The starting design is an 86-residue minibinder that lays its second and third helices across an IS3 family transposase from Streptomyces, or possibly one domain of it.

Target sequence: MTEKYEFIDGEAGNFPVQQMCTWAGVSTSGFYHWRSRPLSATAKHRAELRAVILQVFSDSHETYGYRRVHAALQRMNVQAGAELVRALTRQL

Starting design: SEEEDEELEEEIERAAEELERELATLVSRGEYREAIRAFREFILRLAVVYAASGMSLETALAGFQRIHQRLAQYLLQLMDAHDRAQ

A model of the two together, with the target as the first chain:
Amino acid sequence: MTEKYEFIDGEAGNFPVQQMCTWAGVSTSGFYHWRSRPLSATAKHRAELRAVILQVFSDSHETYGYRRVHAALQRMNVQAGAELVRALTRQL
Amino acid sequence: SEEEDEELEEEIERAAEELERELATLVSRGEYREAIRAFREFILRLAVVYAASGMSLETALAGFQRIHQRLAQYLLQLMDAHDRAQ
């Protein structure tokens, strides 16, 4: 239950909440009741990372080197960056 | 070139299918947090891949958004189905 709500909250800027609630089999009232709790530092971190990635994506509409993308991620001071960077270079 | 874009899209498709199998496995075990983490890591990698691809912004955004929605819907539906079966 909590994991579904956390996912929906993390994607609320990308898809309509009501539609995600339908996909997840939860009520919108249940989601908004849960959301009234204070935001965690993790949720704030994820929102910030998403914003930076989208900004890098917008800025690199042509050809951006891996270094430029990595540099933009580093501006967020994100500890997952080193492990994420290795995964990106190996996955595609 | 158009051939390079097509090859990249095919690689992305195979990677997305691989993730879907991994999500199904993790959710079947009740490992929702692990599935959500795998989803997030894939979406971040996908964004970087499209950003570095050389595609037009319009084409890259469309590809990214298509895969993003497909995987988000699939994961939520997997968790719903698993919850109902418990």

Binder helix 3 covers a largely hydrophobic patch made of the target's Phe7, Phe15, Met20, Trp23 and Ala24. Helix 2 runs from the target's Glu3 and Glu6 toward its Phe57 and Leu88. All structures and outcomes here are computed, and none has been tested at the bench. Each mutant is built on the best design so far, called the template, and compared with it. Mutations always refer to binder residues.

## Positions 45 and 54

Q: What happens when Arg45 goes to Glu and Gly54 to Pro?

A: Predicted binding is improved, and this mutant becomes the template. Arg45 lies against the target's Leu88, whereas Glu45, in a shifted pose, meets target Ala72, Arg75 and Met76 and forms a salt bridge with that arginine. In the loop, Gly54 only grazes target Glu62, while Pro54 rests on target Leu88. Binder Phe42, Val48 and Val49 gain contacts too. Charge pairing and a stiffer loop could both contribute.

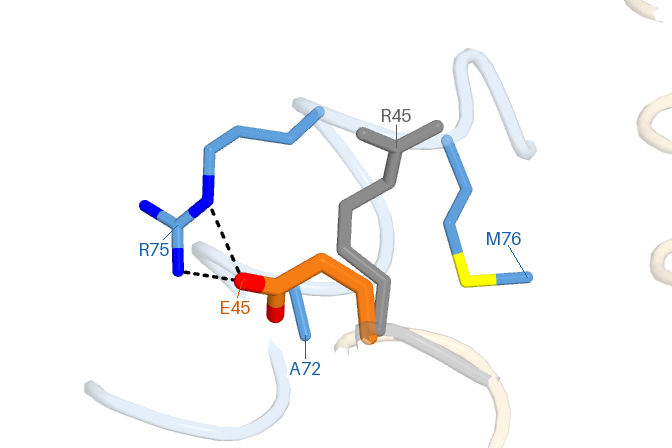
Arg45 to Glu near target Ala72, Arg75 and Met76, with the old binder overlaid on the new pose (old side chain gray, new orange, target residues blue). In every panel, a dashed line is a polar contact in that particular model; the text counts only contacts that most of the models share.

## Positions 68 and 69

Q: How does the design take His68 to Trp with Gln69 to Trp?

A: The predicted effect is strongly negative. Trp68 keeps histidine's hydrogen bond to target Glu11 and adds target Ile53, while Trp69 adds target Pro16. However, binder Phe39 loses target Glu11, and binder Leu76 loses target Ile8. The bulky rings may disturb their neighbors' fit.

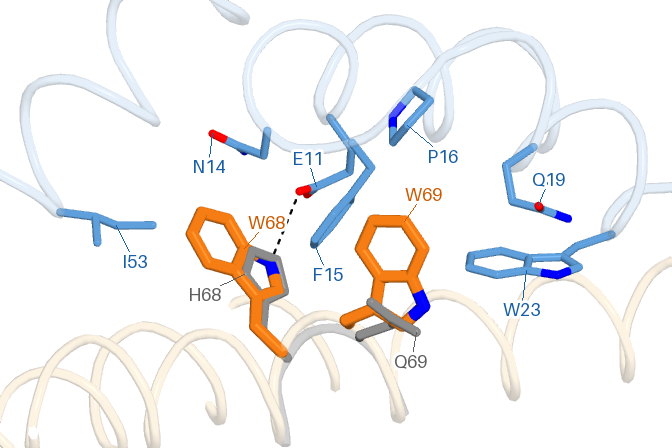
His68 to Trp and Gln69 to Trp, with target Glu11, Phe15, Pro16, Trp23 and Ile53.

## Positions 39 and 42

Q: What about Phe39 to His and Phe42 to Met?

A: This pair is predicted to be harmless, though no advance, so the template stays. His39 keeps target Phe7 but drops target Glu11, and Met42 gives up phenylalanine's contact with target Met76. The pose moves and the Glu45 salt bridge disappears, suggesting that none of these lost contacts is indispensable.

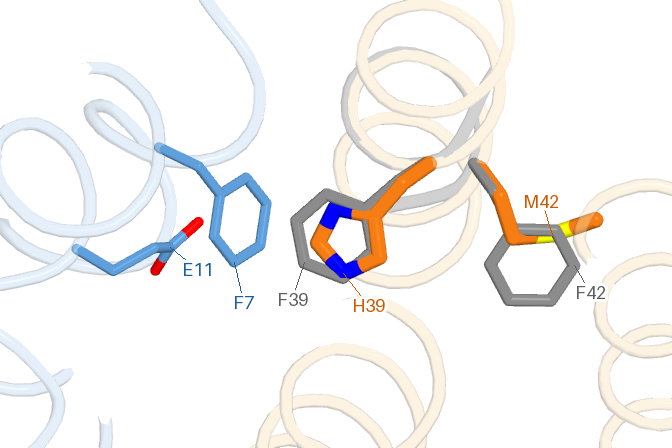
Phe39 to His and Phe42 to Met near target Phe7 and Glu11, with the old binder overlaid on the new pose.

## Positions 46 and 77

Q: What follows from Leu46 to Val and Gln77 to Trp?

A: Predicted binding is greatly reduced. The shorter Val46 no longer reaches target Met76, and Trp77 merely brushes target Trp23, which glutamine lies against. As the pose shifts, binder Phe42 and Glu45 lose contacts as well. An aromatic ring placed near another does not necessarily stack on it.

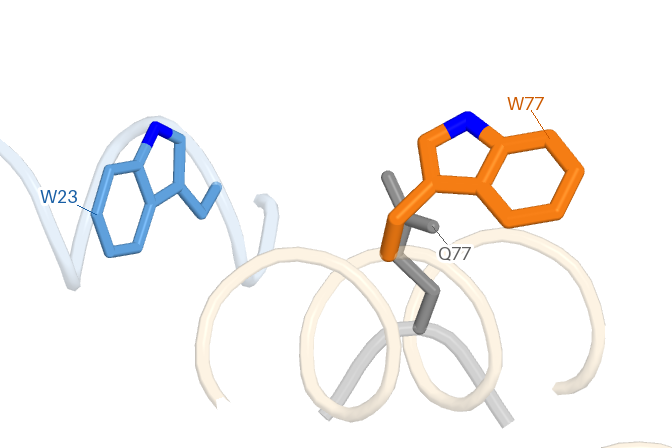
Gln77 to Trp beside target Trp23.

## Positions 11 and 76

Q: How do Glu11 to Met and Leu76 to Met fare?

A: They are predicted to be very harmful. Binder Glu11 touches target Val78, but its replacement finds no stable partner. Leu76 nestles among the target's Phe7, Ile8, Met20, Trp23 and Ala24; methionine misses Ile8, and the binder shifts. Leucine's shape may suit this pocket better, although either mutation could be responsible.

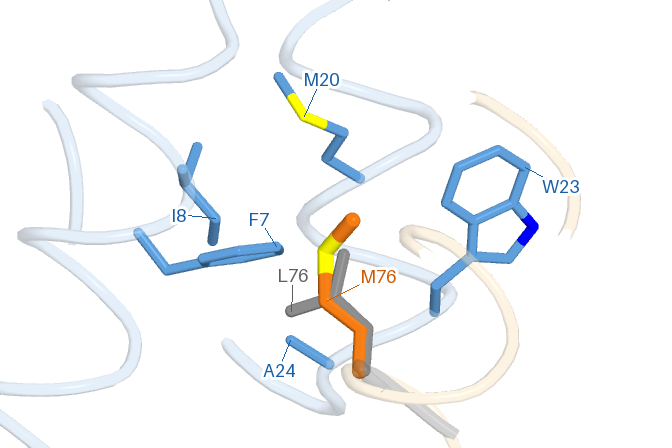
Leu76 to Met among target Phe7, Ile8, Met20, Trp23 and Ala24, with the old binder overlaid on the new pose.

## Positions 69 and 76

Q: What does Gln69 to Val with Leu76 to Lys do?

A: The predicted effect is sharply negative. No reliable pose emerges, so new contacts cannot be described. In the template, Gln69 lies on target Phe15 and Trp23, and Leu76 fills the hydrophobic pocket. Burying a lysine's charge there is a plausible cause, and valine is also less suited to a helix than glutamine.

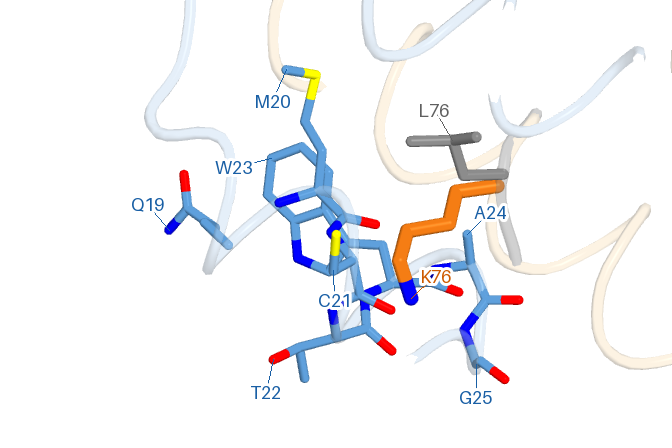
Leu76 to Lys, laid onto the template's pose near target Met20, Trp23 and Ala24.

## Positions 33 and 80

Q: Where do Arg33 to Tyr and Asp80 to Gln lead?

A: To greatly reduced predicted binding. Arg33 forms salt bridges with target Glu3 and Glu6, whereas Tyr33 touches both and hydrogen-bonds to Glu6 without offering a charge. Gln80 keeps aspartate's contact with target Ala24, reaches target Gly25 and hydrogen-bonds to the backbone of target Thr22. These additions apparently cannot offset the lost charge pairing and the shifted pose.

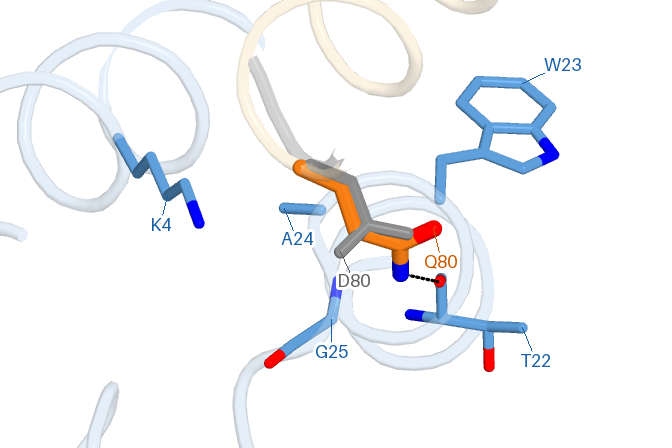
Asp80 to Gln near target Thr22, Ala24 and Gly25, with the old binder overlaid on the new pose.

## Positions 75 and 76

Q: What is the result of Leu75 to Ser and Leu76 to Val?

A: The pair is predicted to be severely harmful, and the model cannot place the binder with confidence. Both leucines cover target Phe7 in the template. Smaller side chains, one of them polar, probably leave that ring and the adjoining pocket poorly covered.

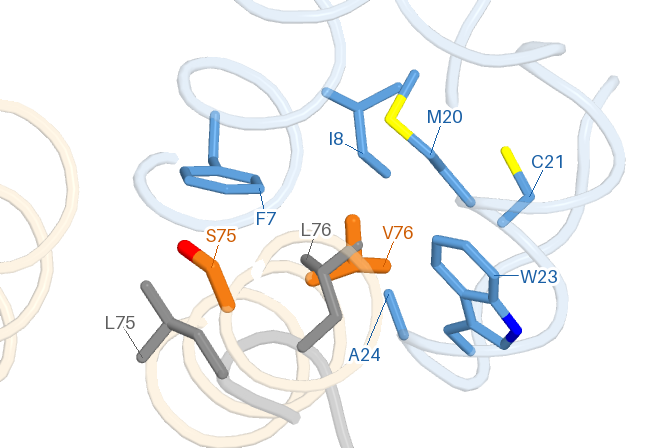
Leu75 to Ser and Leu76 to Val, laid onto the template's pose near target Phe7, Ile8, Met20 and Trp23.

## Positions 57 and 69

Q: How do Leu57 to Asn and Gln69 to Lys work out?

A: They are predicted to be helpful, and this mutant is the new template. Leu57 rests on target Phe57, while Asn57 only skims that residue and target Ser60. Lys69 keeps glutamine's partners, target Phe15 and Trp23, and binder Val49 gains target Met76. Lysine's long, positively tipped chain can suit aromatic rings, but the contacts do not clearly explain the gain or assign it to either mutation.

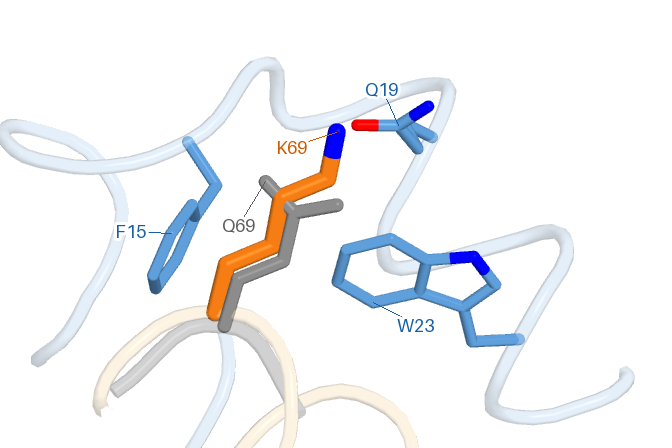
Gln69 to Lys with target Phe15, Gln19 and Trp23.

## Positions 32 and 72

Q: What comes of Tyr32 to Phe and Ala72 to Arg?

A: Predicted binding is drastically reduced, with no trustworthy pose. Tyr32 touches target Glu3, and its mutation removes only a hydroxyl. Binder Ala72 sits against target Phe7 and Phe15, where a long, charged arginine may not fit, making it the likelier cause.

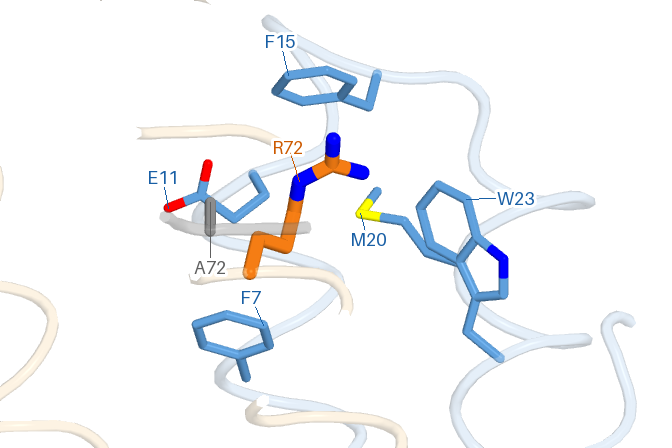
Ala72 to Arg, with target Phe7, Glu11, Phe15, Met20 and Trp23.

## Positions 42 and 83

Q: What is the effect of Phe42 to Tyr and Asp83 to Asn?

A: The predicted effect is negative. Tyr42 still meets target Met76, though binder Val49 loses it. Asp83 forms a salt bridge with target Lys4, while neutral Asn83 hardly reaches that lysine or target Met1. The missing charge is a reasonable explanation, although it is not tested alone.

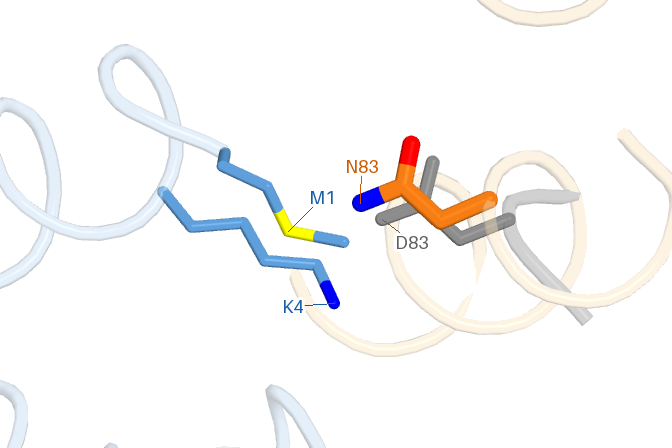
Asp83 to Asn near target Met1 and Lys4.

## Positions 5 and 53

Q: How does the design respond to Asp5 to Ser and Ser53 to Val?

A: Predicted binding is essentially unchanged, and the template is kept. Neither position has a lasting target contact before or after. The pose shifts and binder Leu8, Glu11 and Ala15 lose their partners, which hints that helix 1 plays only a supporting part.

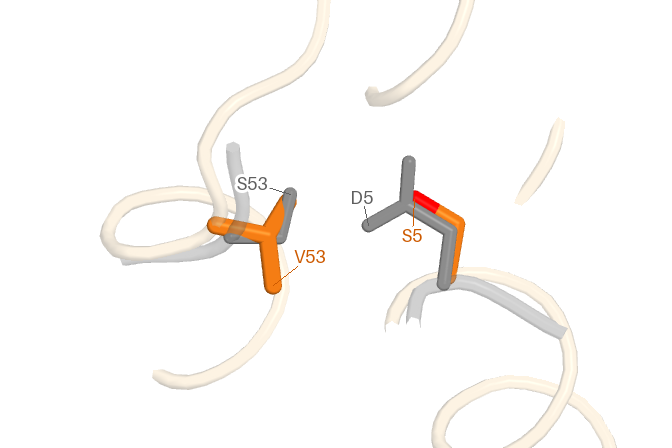
Asp5 to Ser and Ser53 to Val, with the old binder overlaid on the new pose and no target residue close enough to draw.

## Positions 52 and 80

Q: What happens with Ala52 to Pro and Asp80 to Pro?

A: These mutations are predicted to be highly harmful. Pro52 loses alanine's contact with target Tyr64. Pro80 leaves target Ala24 and, in a shifted pose, hydrogen-bonds through its backbone to target Lys4, as do binder Leu76 and Met79. Both positions are helical, and proline lacks the backbone NH a helix relies on, so these new bonds may reflect distortion.

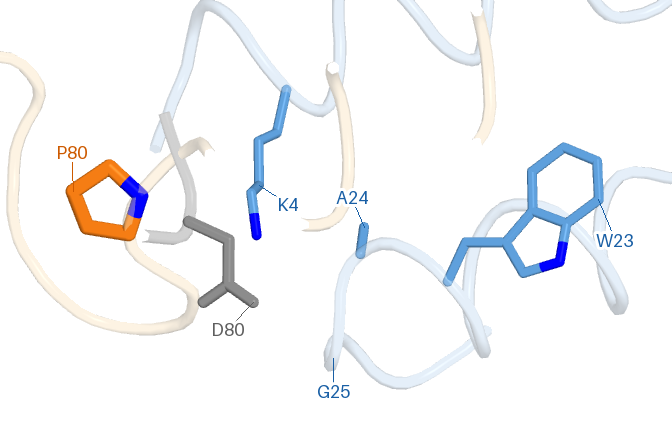
Asp80 to Pro near target Lys4, Trp23, Ala24 and Gly25.

## Positions 11 and 76, with Tyr and Val

Q: What about Glu11 to Tyr alongside Leu76 to Val?

A: The predicted effect is heavily negative. Tyr11 extends from target Val78 to target Ala80 and Leu84, but Val76 falls short of target Ile8 and Met20. Extra contact on helix 1 seems unable to make up for an underfilled pocket.

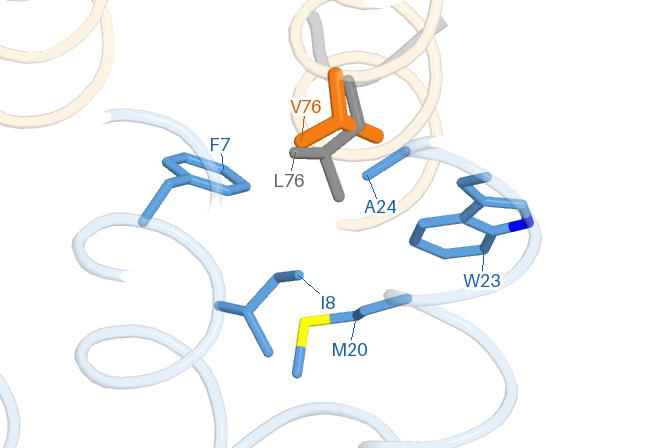
Leu76 to Val among target Phe7, Ile8, Met20, Trp23 and Ala24.

## Positions 11 and 84

Q: How do Glu11 to Ile and Arg84 to Tyr turn out?

A: Predicted binding is reduced. Ile11 keeps target Val78 and adds target Leu84, while Tyr84 loses arginine's faint contact with target Gly25. Binder Arg40 and Leu44 gain partners, and binder Val49 loses target Met76. These mixed changes leave the decline unexplained.

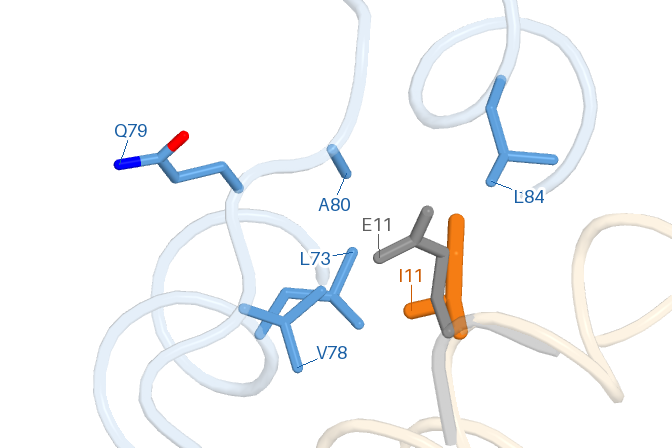
Glu11 to Ile near target Leu73, Val78, Ala80 and Leu84.

## Positions 46 and 76

Q: What do Leu46 to Gln and Leu76 to Ile bring?

A: They are predicted to be very harmful. Polar Gln46 lets go of target Met76, as valine does. Ile76 matches leucine in size but branches nearer the backbone and misses target Met20. The pose shifts and helix 1 loses contacts. Shape may matter as much as hydrophobicity here.

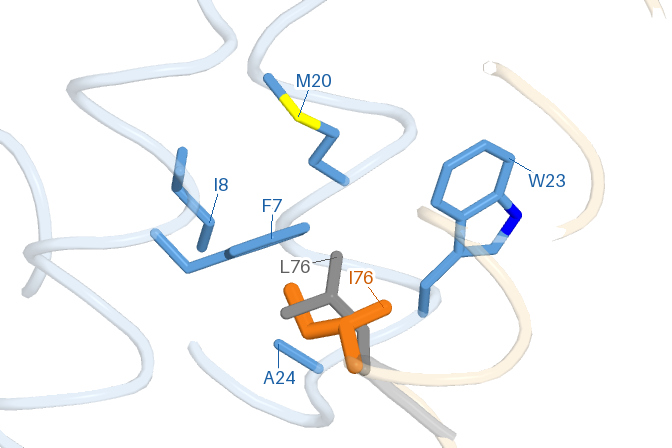
Leu76 to Ile among target Phe7, Ile8, Met20, Trp23 and Ala24, with the old binder overlaid on the new pose.

## What this target wants

The best design carries Arg45 to Glu, Gly54 to Pro, Leu57 to Asn and Gln69 to Lys. Its modelled interface is confident, and its predicted binding is greatly improved over the start.

Final design: SEEEDEELEEEIERAAEELERELATLVSRGEYREAIRAFREFILELAVVYAASPMSNETALAGFQRIHKRLAQYLLQLMDAHDRAQ

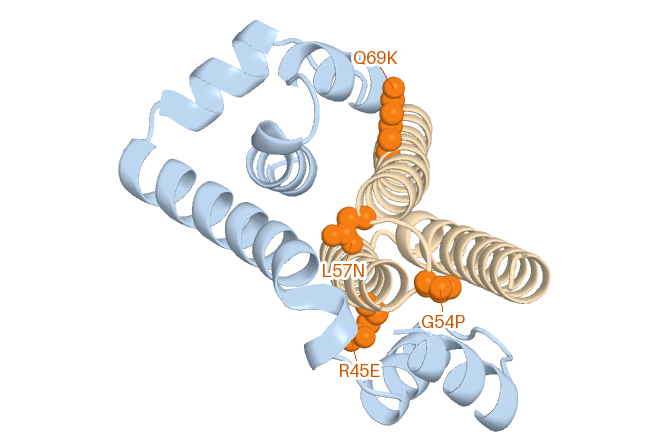
The final complex, with the target pale blue, the binder pale orange and side chains that differ from the start as orange spheres.

Because mutations come in pairs, lessons about single positions are inferences. The predictions favor a close hydrophobic fit on helix 3, with Leu76 in the pocket lined by the target's Phe7, Ile8, Met20, Trp23 and Ala24, Leu75 beside it, and a small residue at binder position 72. Every mutant replacing Leu76, even with Met or Ile, is predicted to bind far worse. On helix 2, they favor keeping Leu46 against target Met76, while binder positions 39 and 42 allow some variation.

Around this core, the predictions favor complementary charges: binder Arg33 for target Glu3 and Glu6, binder Asp83 for target Lys4, and, less certainly, binder Glu45 for target Arg75. Lys69 over the target's Phe15 and Trp23 also belongs to the favored design, along with Pro54 and Asn57. The predictions argue against charge in the hydrophobic pocket, tryptophans crowded onto helix 3, and prolines within the binding helices.